Side-chain substitutions in a minibinder against an SDR oxidoreductase

The target was an SDR family NAD(P)-dependent oxidoreductase from Streptosporangiaceae.

Target sequence: MTVLVNNAGPAGEQPSATAASTVREVLETNVVGVLMVTNALLPLLRRSAAARIVNVSSGVGSLAHHTDPAHYMSGLPASATYPVSKTALNQLTVQYAKELRGDGILVNAAAPGGCATDLTKDLPFAITRTAADGAAVALATLAPGGPTGGFFDDDGIVRW

Starting minibinder sequence: MSIEERLEKAVEIVKRELDEHFDYLIEAAKKGESVTLEYKDDDDGDRVRITINPDGDMSVTITLDDDDNDLEFFIIFNPFNN

The two are predicted to dock like this:
Amino acid sequence: MTVLVNNAGPAGEQPSATAASTVREVLETNVVGVLMVTNALLPLLRRSAAARIVNVSSGVGSLAHHTDPAHYMSGLPASATYPVSKTALNQLTVQYAKELRGDGILVNAAAPGGCATDLTKDLPFAITRTAADGAAVALATLAPGGPTGGFFDDDGIVRW
Amino acid sequence: MSIEERLEKAVEIVKRELDEHFDYLIEAAKKGESVTLEYKDDDDGDRVRITINPDGDMSVTITLDDDDNDLEFFIIFNPFNN
């Protein structure tokens, strides 16, 4: 599966050429927005014994992959925006997982991709096909006691 | 409208729709039905979806429409097992 990094424009994509306002906008959406939505809905989530939060992240948020010369992401163009925001979202995912463990709420990040047949074969697809993301579907329907504070794609665990 | 203002609007819609329709959604699930409530903003294309499924799981999706790259927030919970 090839992950496409979205570029915001032809001249401003490298970190040294990126306006601070562009970075602020991406962080407001992908990090602060997730926090705002999560906190607003948290009272509803705490009323359930089986709540699951799935943050839609990206493989480009993996620091391990960008720094691994054998991984194709090490050769992707540098960016100060989308990958930075998804790495930050990954950290937020871990921090919510820590806070909400006592509530029995599972919190995980999914890297988008095609549906993983093994991960999705036992899932109620009617519930969660809005993103066509197999990992997100699997994480959204985990049984109690499933993983929390993790990062997953269609093939399984993704390094942070 | 700023990203923050769009998200605040979407969150308010979620709260209002849940307050107004929660019993309806729960009753539909008890009858083995799946129901989706959807709001789409005509000006910016942002969307809120609330779905209840027959197993009792309820999902909330907020989508901010952005040219080639929609931004989605997705939460699932089960209101029956408190």
């Amino acid at each position: 599966m090839t992950v496409l990094v979205n570029n915001a424009g032809p001249a401003g994509e490298q970190p040294s050429a990126t306006a601070a306002s562009t970075v602020r906008e991406v962080l407001e959406t992908n990090v602060v927005g997730v926090l705002m939505v999560t906190n607003a809905l948290l009272p509803l989530l705490r009323r359930s014994a089986a709540a699951r939060i799935v943050n839609v992240s990206s493989g480009v948020g993996s620091l391990a992959h960008h720094t691994d010369p054998a991984h194709y992401m090490s050769g992707l163009p540098a960016s100060a925006t989308y990958p930075v925001s998804k790495t930050a979202l990954n950290q937020l995912t871990v921090q919510y997982a820590k806070e909400l463990r006592g509530d029995g709420i599972l919190v995980n990040a999914a890297a988008p991709g095609g549906c993983a047949t093994d991960l999705t074969k036992d899932l109620p697809f009617a519930i969660t096909r809005t993103a066509a993301d197999g990992a997100a579907v699997a994480l959204a329907t985990l049984a109690p006691g499933g993983p929390t504070g993790g990062f997953f794609d269609d093939d399984g665990i993704v390094r942070w | 409208m700023s990203i923050e203002e769009r998200l605040e609007k979407a969150v308010e819609i979620v709260k209002r729709e849940l307050d107004e329709h929660f019993d309806y959604l729960i009753e539909a699930a008890k009858k083995g039905e799946s129901v989706t409530l959807e709001y789409k903003d005509d000006d910016d294309g942002d969307r809120v979806r609330i779905t209840i499924n027959p197993d009792g799981d309820m999902s909330v999706t907020i989508t901010l429409d952005d040219d080639d790259n929609d931004l989605e927030f997705f939460i699932i919970f089960n209101p029956f097992n408190n």

Every structure and every effect on binding described here was computed, and none was measured.

The first trial made two loop substitutions in the binder, D55->W and N82->K, and the predicted association was on par with that of the parent, meaning the best design so far. W55 only grazed target T141, while K82 settled against target A49, which the asparagine had just brushed. The binder shifted, gaining contacts with target L44 and V56 but losing one with A40. The starting design remained the parent.

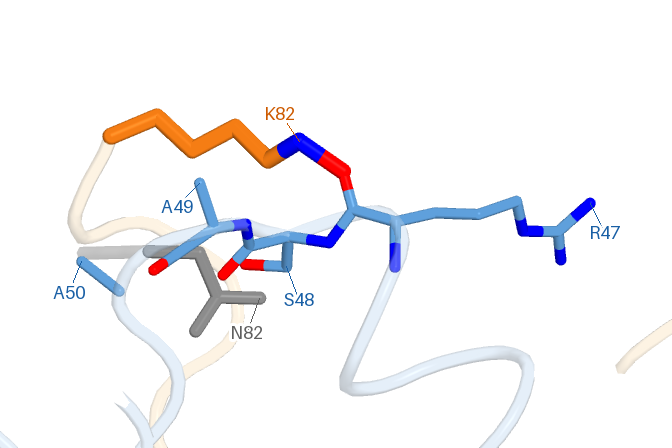
Binder N82->K near target R47, S48, A49 and A50, with the old binder overlaid on the new pose, the old side chain gray, the new one orange and target residues blue. These views use one predicted model apiece and draw its polar contacts as dashes; the description keeps to bonds found in a majority of the models.

When N53->L, L71->R and N81->L went into the binder, predicted affinity held. L53, on strand 2, reached target P124, and R71, on strand 4, lay against target T29 as the leucine had. In its loop, L81 kept the backbone hydrogen bond to target A49 and added contact with A50. The extra contacts brought no net benefit, so the parent stayed.

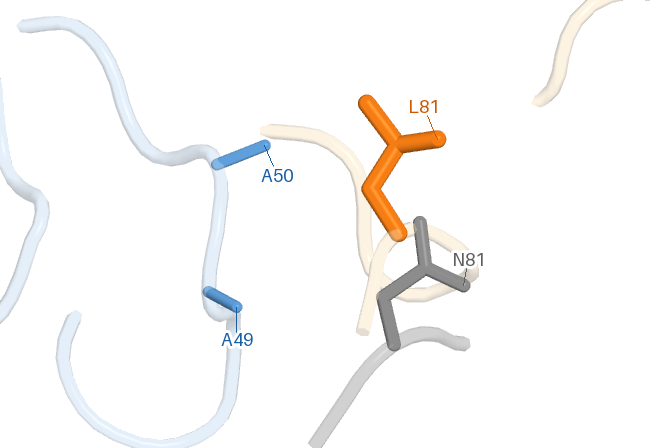
Binder N81->L beside target A49 and A50.

The variant with E8->W and I75->F seemed to have about the same modelled affinity as the parent. W8, on helix 1, leaned more fully on target M36. On strand 4, I75 had met target L41 and L45; the larger phenylalanine, in a shifted pose, traded L45 for V37, T38 and I53. There was apparently room for both aromatic groups, but neither was kept.

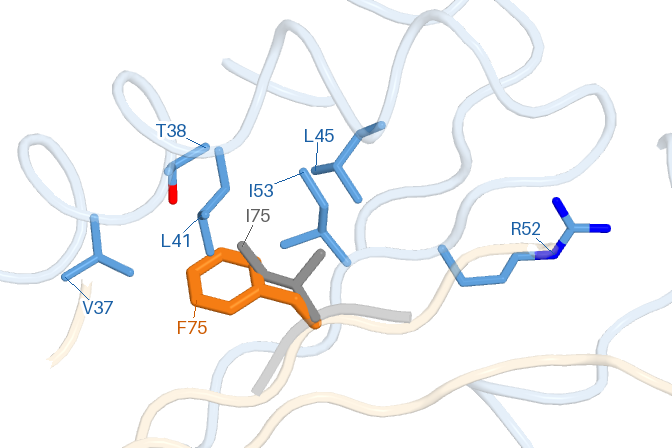
Binder I75->F among target V37, T38, L41, L45 and I53.

Together, F73->V and F77->I on strand 4 probably made no difference to binding, according to the prediction. The pose moved, with the small V73 retaining target V37 but losing G33, and I77 taking over the ring's contacts with target L44 and L45. Smaller nonpolar side chains seemed tolerable here, and the parent was unchanged.

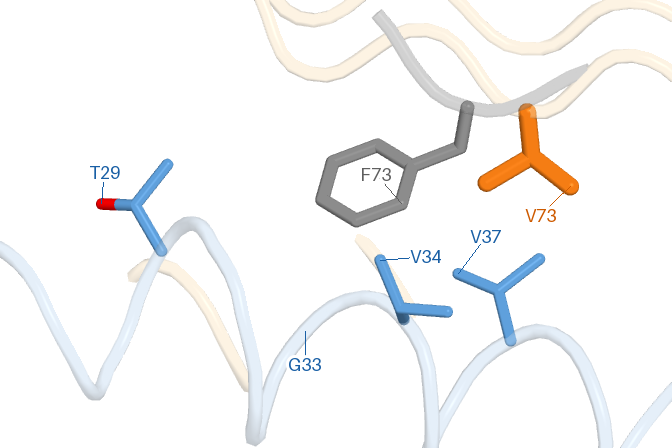
Binder F73->V facing target T29, G33, V34 and V37.

For the binder carrying S59->Y and N82->D, the computed association matched the parent's. Position 59, on strand 3, had no lasting target contact before or after, and position 82 still only skimmed target A49. A change of pose brought binder F74 against target V56, but the substitutions themselves engaged little and were dropped.

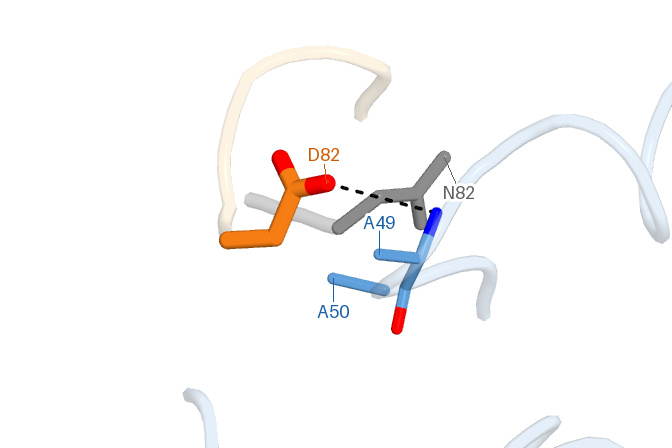
Binder N82->D near target A49 and A50, with the old binder overlaid on the new pose.

With I62->M, L71->V and F77->Y in the binder, expected affinity stayed level. Although the pose moved, M62 on strand 3 still met target V37, and V71 still met target T29. Y77 kept target L44 but exchanged L45 for S48, a plausible neighbor for its more polar ring. The starting design continued as the parent.

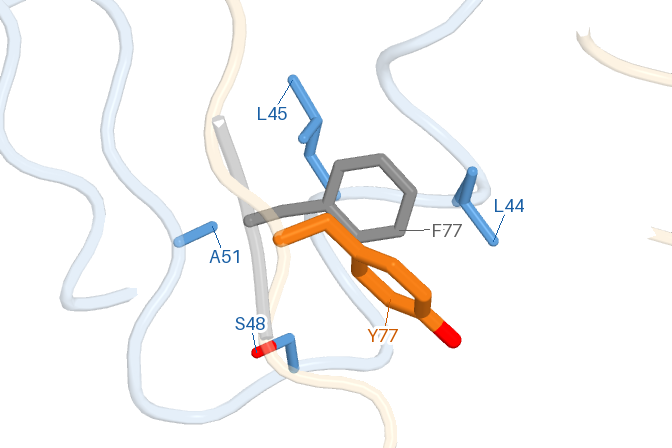
Binder F77->Y beside target L44, L45, S48 and A51.

The variant with V14->I, D57->T and F73->V appeared to have higher predicted affinity than the parent. I14, on helix 1, added a light touch on target V37 to the one on L41. T57, on strand 3, found target L139 where the aspartate had no steady partner, and V73 met target V34 and V37 instead of G33 and V37. The binder resettled, bringing its I3 against target E25 and E28 and its E4 against E28, while giving up some contact with target M36 and A40 and a hydrogen bond to S48. Since F73->V had already appeared in a neutral pair, the gain may have depended on its companions. All three went into the new parent.

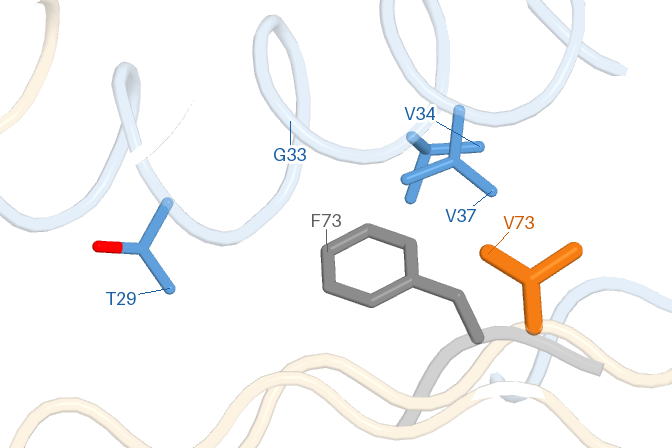
Binder F73->V alongside target T29, G33, V34 and V37.

V11->I and L64->Y were predicted to leave binding much as it was. Position 11, on helix 1, rested against target M36 and V37 with either side chain, and position 64, on strand 3, remained at the fringe of target T29. The added bulk found no new partners and was not retained.

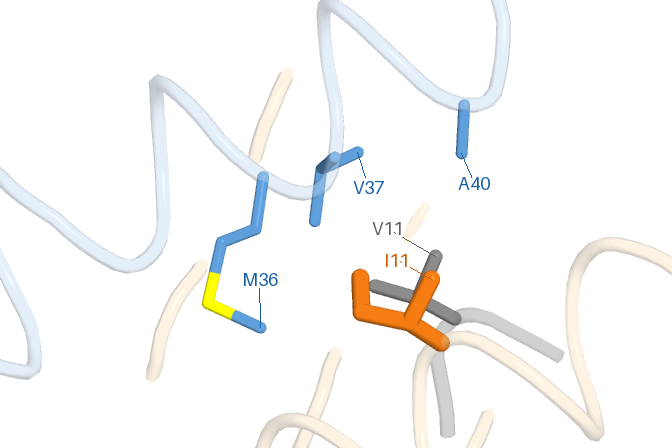
Binder V11->I near target M36, V37 and A40.

For the binder carrying I14->V and V60->S, the modelled association was disfavored relative to the parent. Both original side chains had lightly touched target V37 and L41. Now V14 grazed only L41, and S60, on strand 3, had no stable contact. Leaving this hydrophobic patch less covered may explain the loss, and the parent stood.

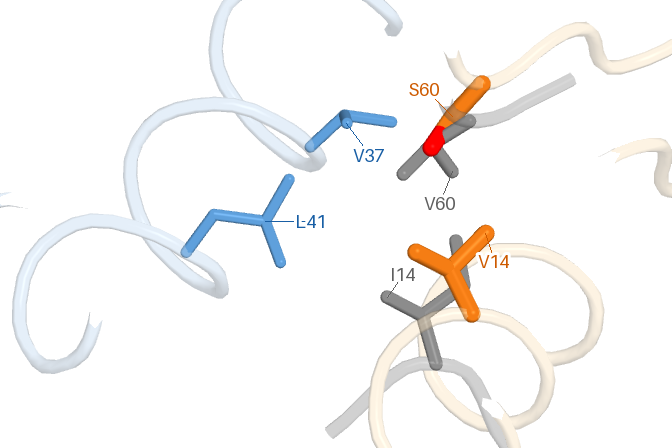
Binder V60->S and I14->V opposite target V37 and L41.

When L7->T and L71->Y were introduced, predicted affinity fell. On helix 1, L7 had spanned target E28 and M36, whereas the shorter, more polar threonine reached only M36. Y71 kept the leucine's partners, target T29 and G33. The lost contact pointed toward position 7, though the tyrosine's bulk could also have mattered. Both were discarded.

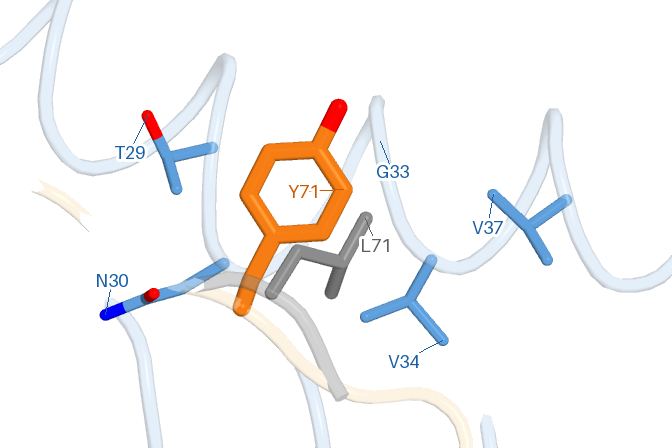
Binder L71->Y beside target T29, N30, G33, V34 and V37.

The computed affinity of the variant with N69->T and N78->G, both in loops, came out above the parent's. N69 had merely brushed target N6, while T69 sat against target V5. N78 had skimmed target A50, while G78 formed a main-chain hydrogen bond with the backbone of target R52, perhaps because glycine allows conformations that other residues resist. Binder E4 no longer rested against target E28. The contributions could not be separated, and the pair was carried forward.

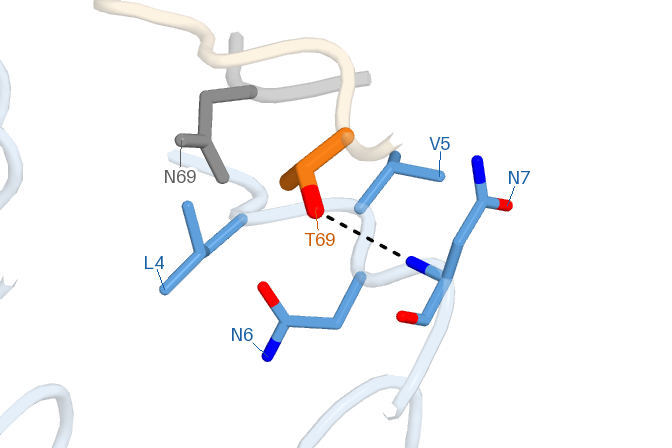
Binder N69->T near target L4, V5, N6 and N7, with the old binder overlaid on the new pose.

E8->R and L18->Y, both on helix 1, were predicted to impair binding severely. R8 stayed against target M36, as the glutamate had. L18 had bridged target L41 and L44, but Y18 held only L44. A large ring with a polar tip probably suited those leucines poorly, although the charge reversal at position 8 could have shared the blame. The parent was kept.

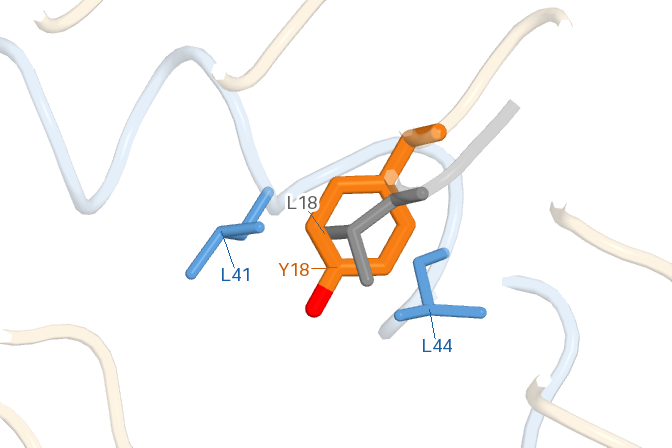
Binder L18->Y facing target L41 and L44.

For the binder carrying L71->N and G78->D, the predicted association was less favorable than the parent's. N71 still met target T29, now with a polar amide. The pose changed, and D78 lost the backbone hydrogen bond to target R52, making only glancing contact with S48 and A50. That fitted a role for the glycine without isolating it, and neither substitution survived.

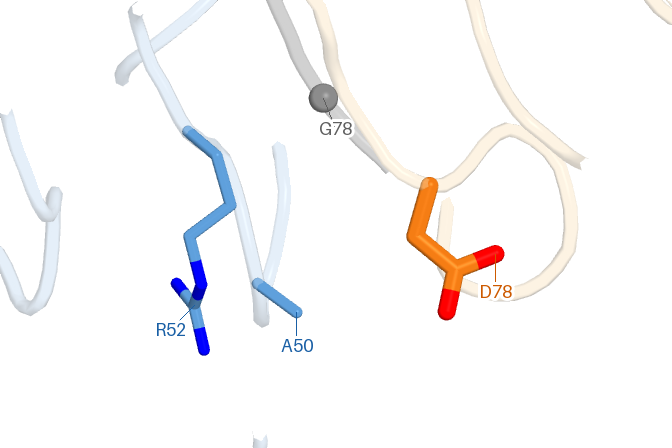
Binder G78->D near target A50 and R52.

With L7->F and F74->Y in place, modelled affinity dropped. F7 retained target G33 and M36 but swapped E28 for T29, and Y74, on strand 4, kept the contact with target V56. Both replacements for L7 had now lost E28, which may have mattered, as might placing a hydroxyl near a valine. The parent stayed as it was.

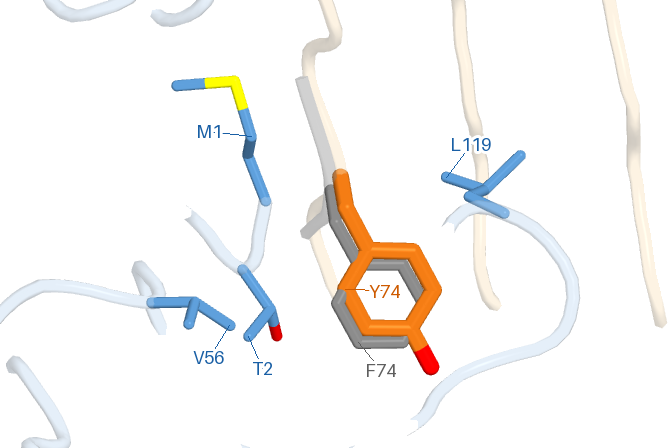
Binder F74->Y among target M1, T2, V56 and L119.

The variant with I14->V and E72->L seemed, in the prediction, to have lower affinity than the parent. V14 again lost the light touch on target V37. On strand 4, E72 had grazed target T29 and N30, whereas L72 lay against A131. This was the second decline involving I14->V, suggesting that the isoleucine's extra carbon was useful. The pair was set aside.

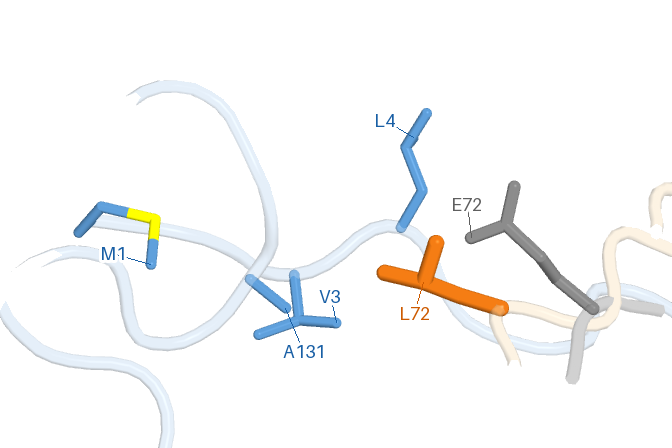
Binder E72->L near target M1, V3, L4 and A131.

E4->S and V60->I probably improved binding, by the computed comparison. On helix 1, E4 had placed a negative charge close to target E28; serine removed that charge, nestled against E28 and hydrogen-bonded to it. I60 met target V37 as the valine had, with a little more nonpolar surface. Relief of repulsion was the more evident explanation, though neither substitution was tried alone. Both were kept.

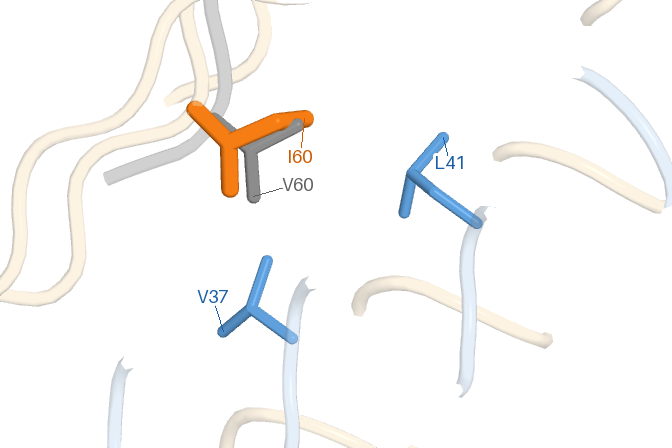
Binder V60->I beside target V37 and L41.

That variant was the best overall. Carrying E4->S, V14->I, D57->T, V60->I, N69->T, F73->V and N78->G, it ranked far above the start, with a confidently predicted interface.

Final sequence: MSISERLEKAVEIIKRELDEHFDYLIEAAKKGESVTLEYKDDDDGDRVRITINPDGTMSITITLDDDDTDLEVFIIFGPFNN

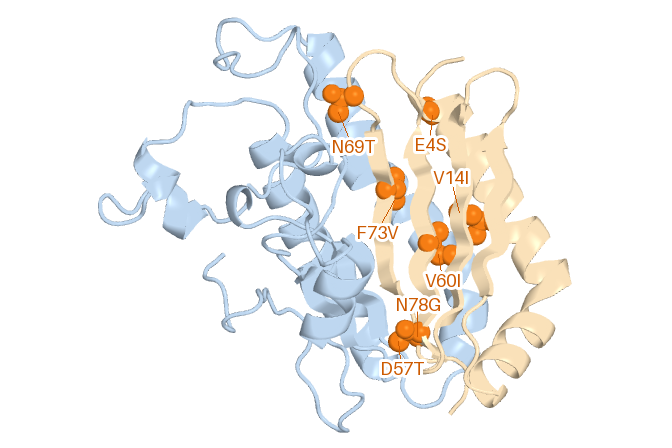
The whole final complex, with the target pale blue, the binder pale orange and side chains that differ from the start as orange spheres.

So what did this target want? The predictions favored nonpolar cover for its helical surface from T29 to L45, supplied by binder L7, V11, L18 and F22 on helix 1, I60, L71, V73, I75 and F77 on the strands, and F80 in a loop. Isoleucine seemed preferable at binder position 14, despite its light contact. Around that core, they favored hydrogen bonds: a small, uncharged S4 facing target E28, T69 meeting the backbone of target N6, and the backbones of I76 and G78 pairing with target V54 and R52.

The substitutions always came in groups, so the cautions remained inferences. In the binder, the predictions argued against an acid at 4 or 78, threonine or phenylalanine at 7, tyrosine at 18, and smaller side chains at 14 and 60. Extra bulk often bought nothing; the favored designs combined moderately sized aliphatic side chains over the hydrophobic patch with small hydrogen-bonding residues at its edges.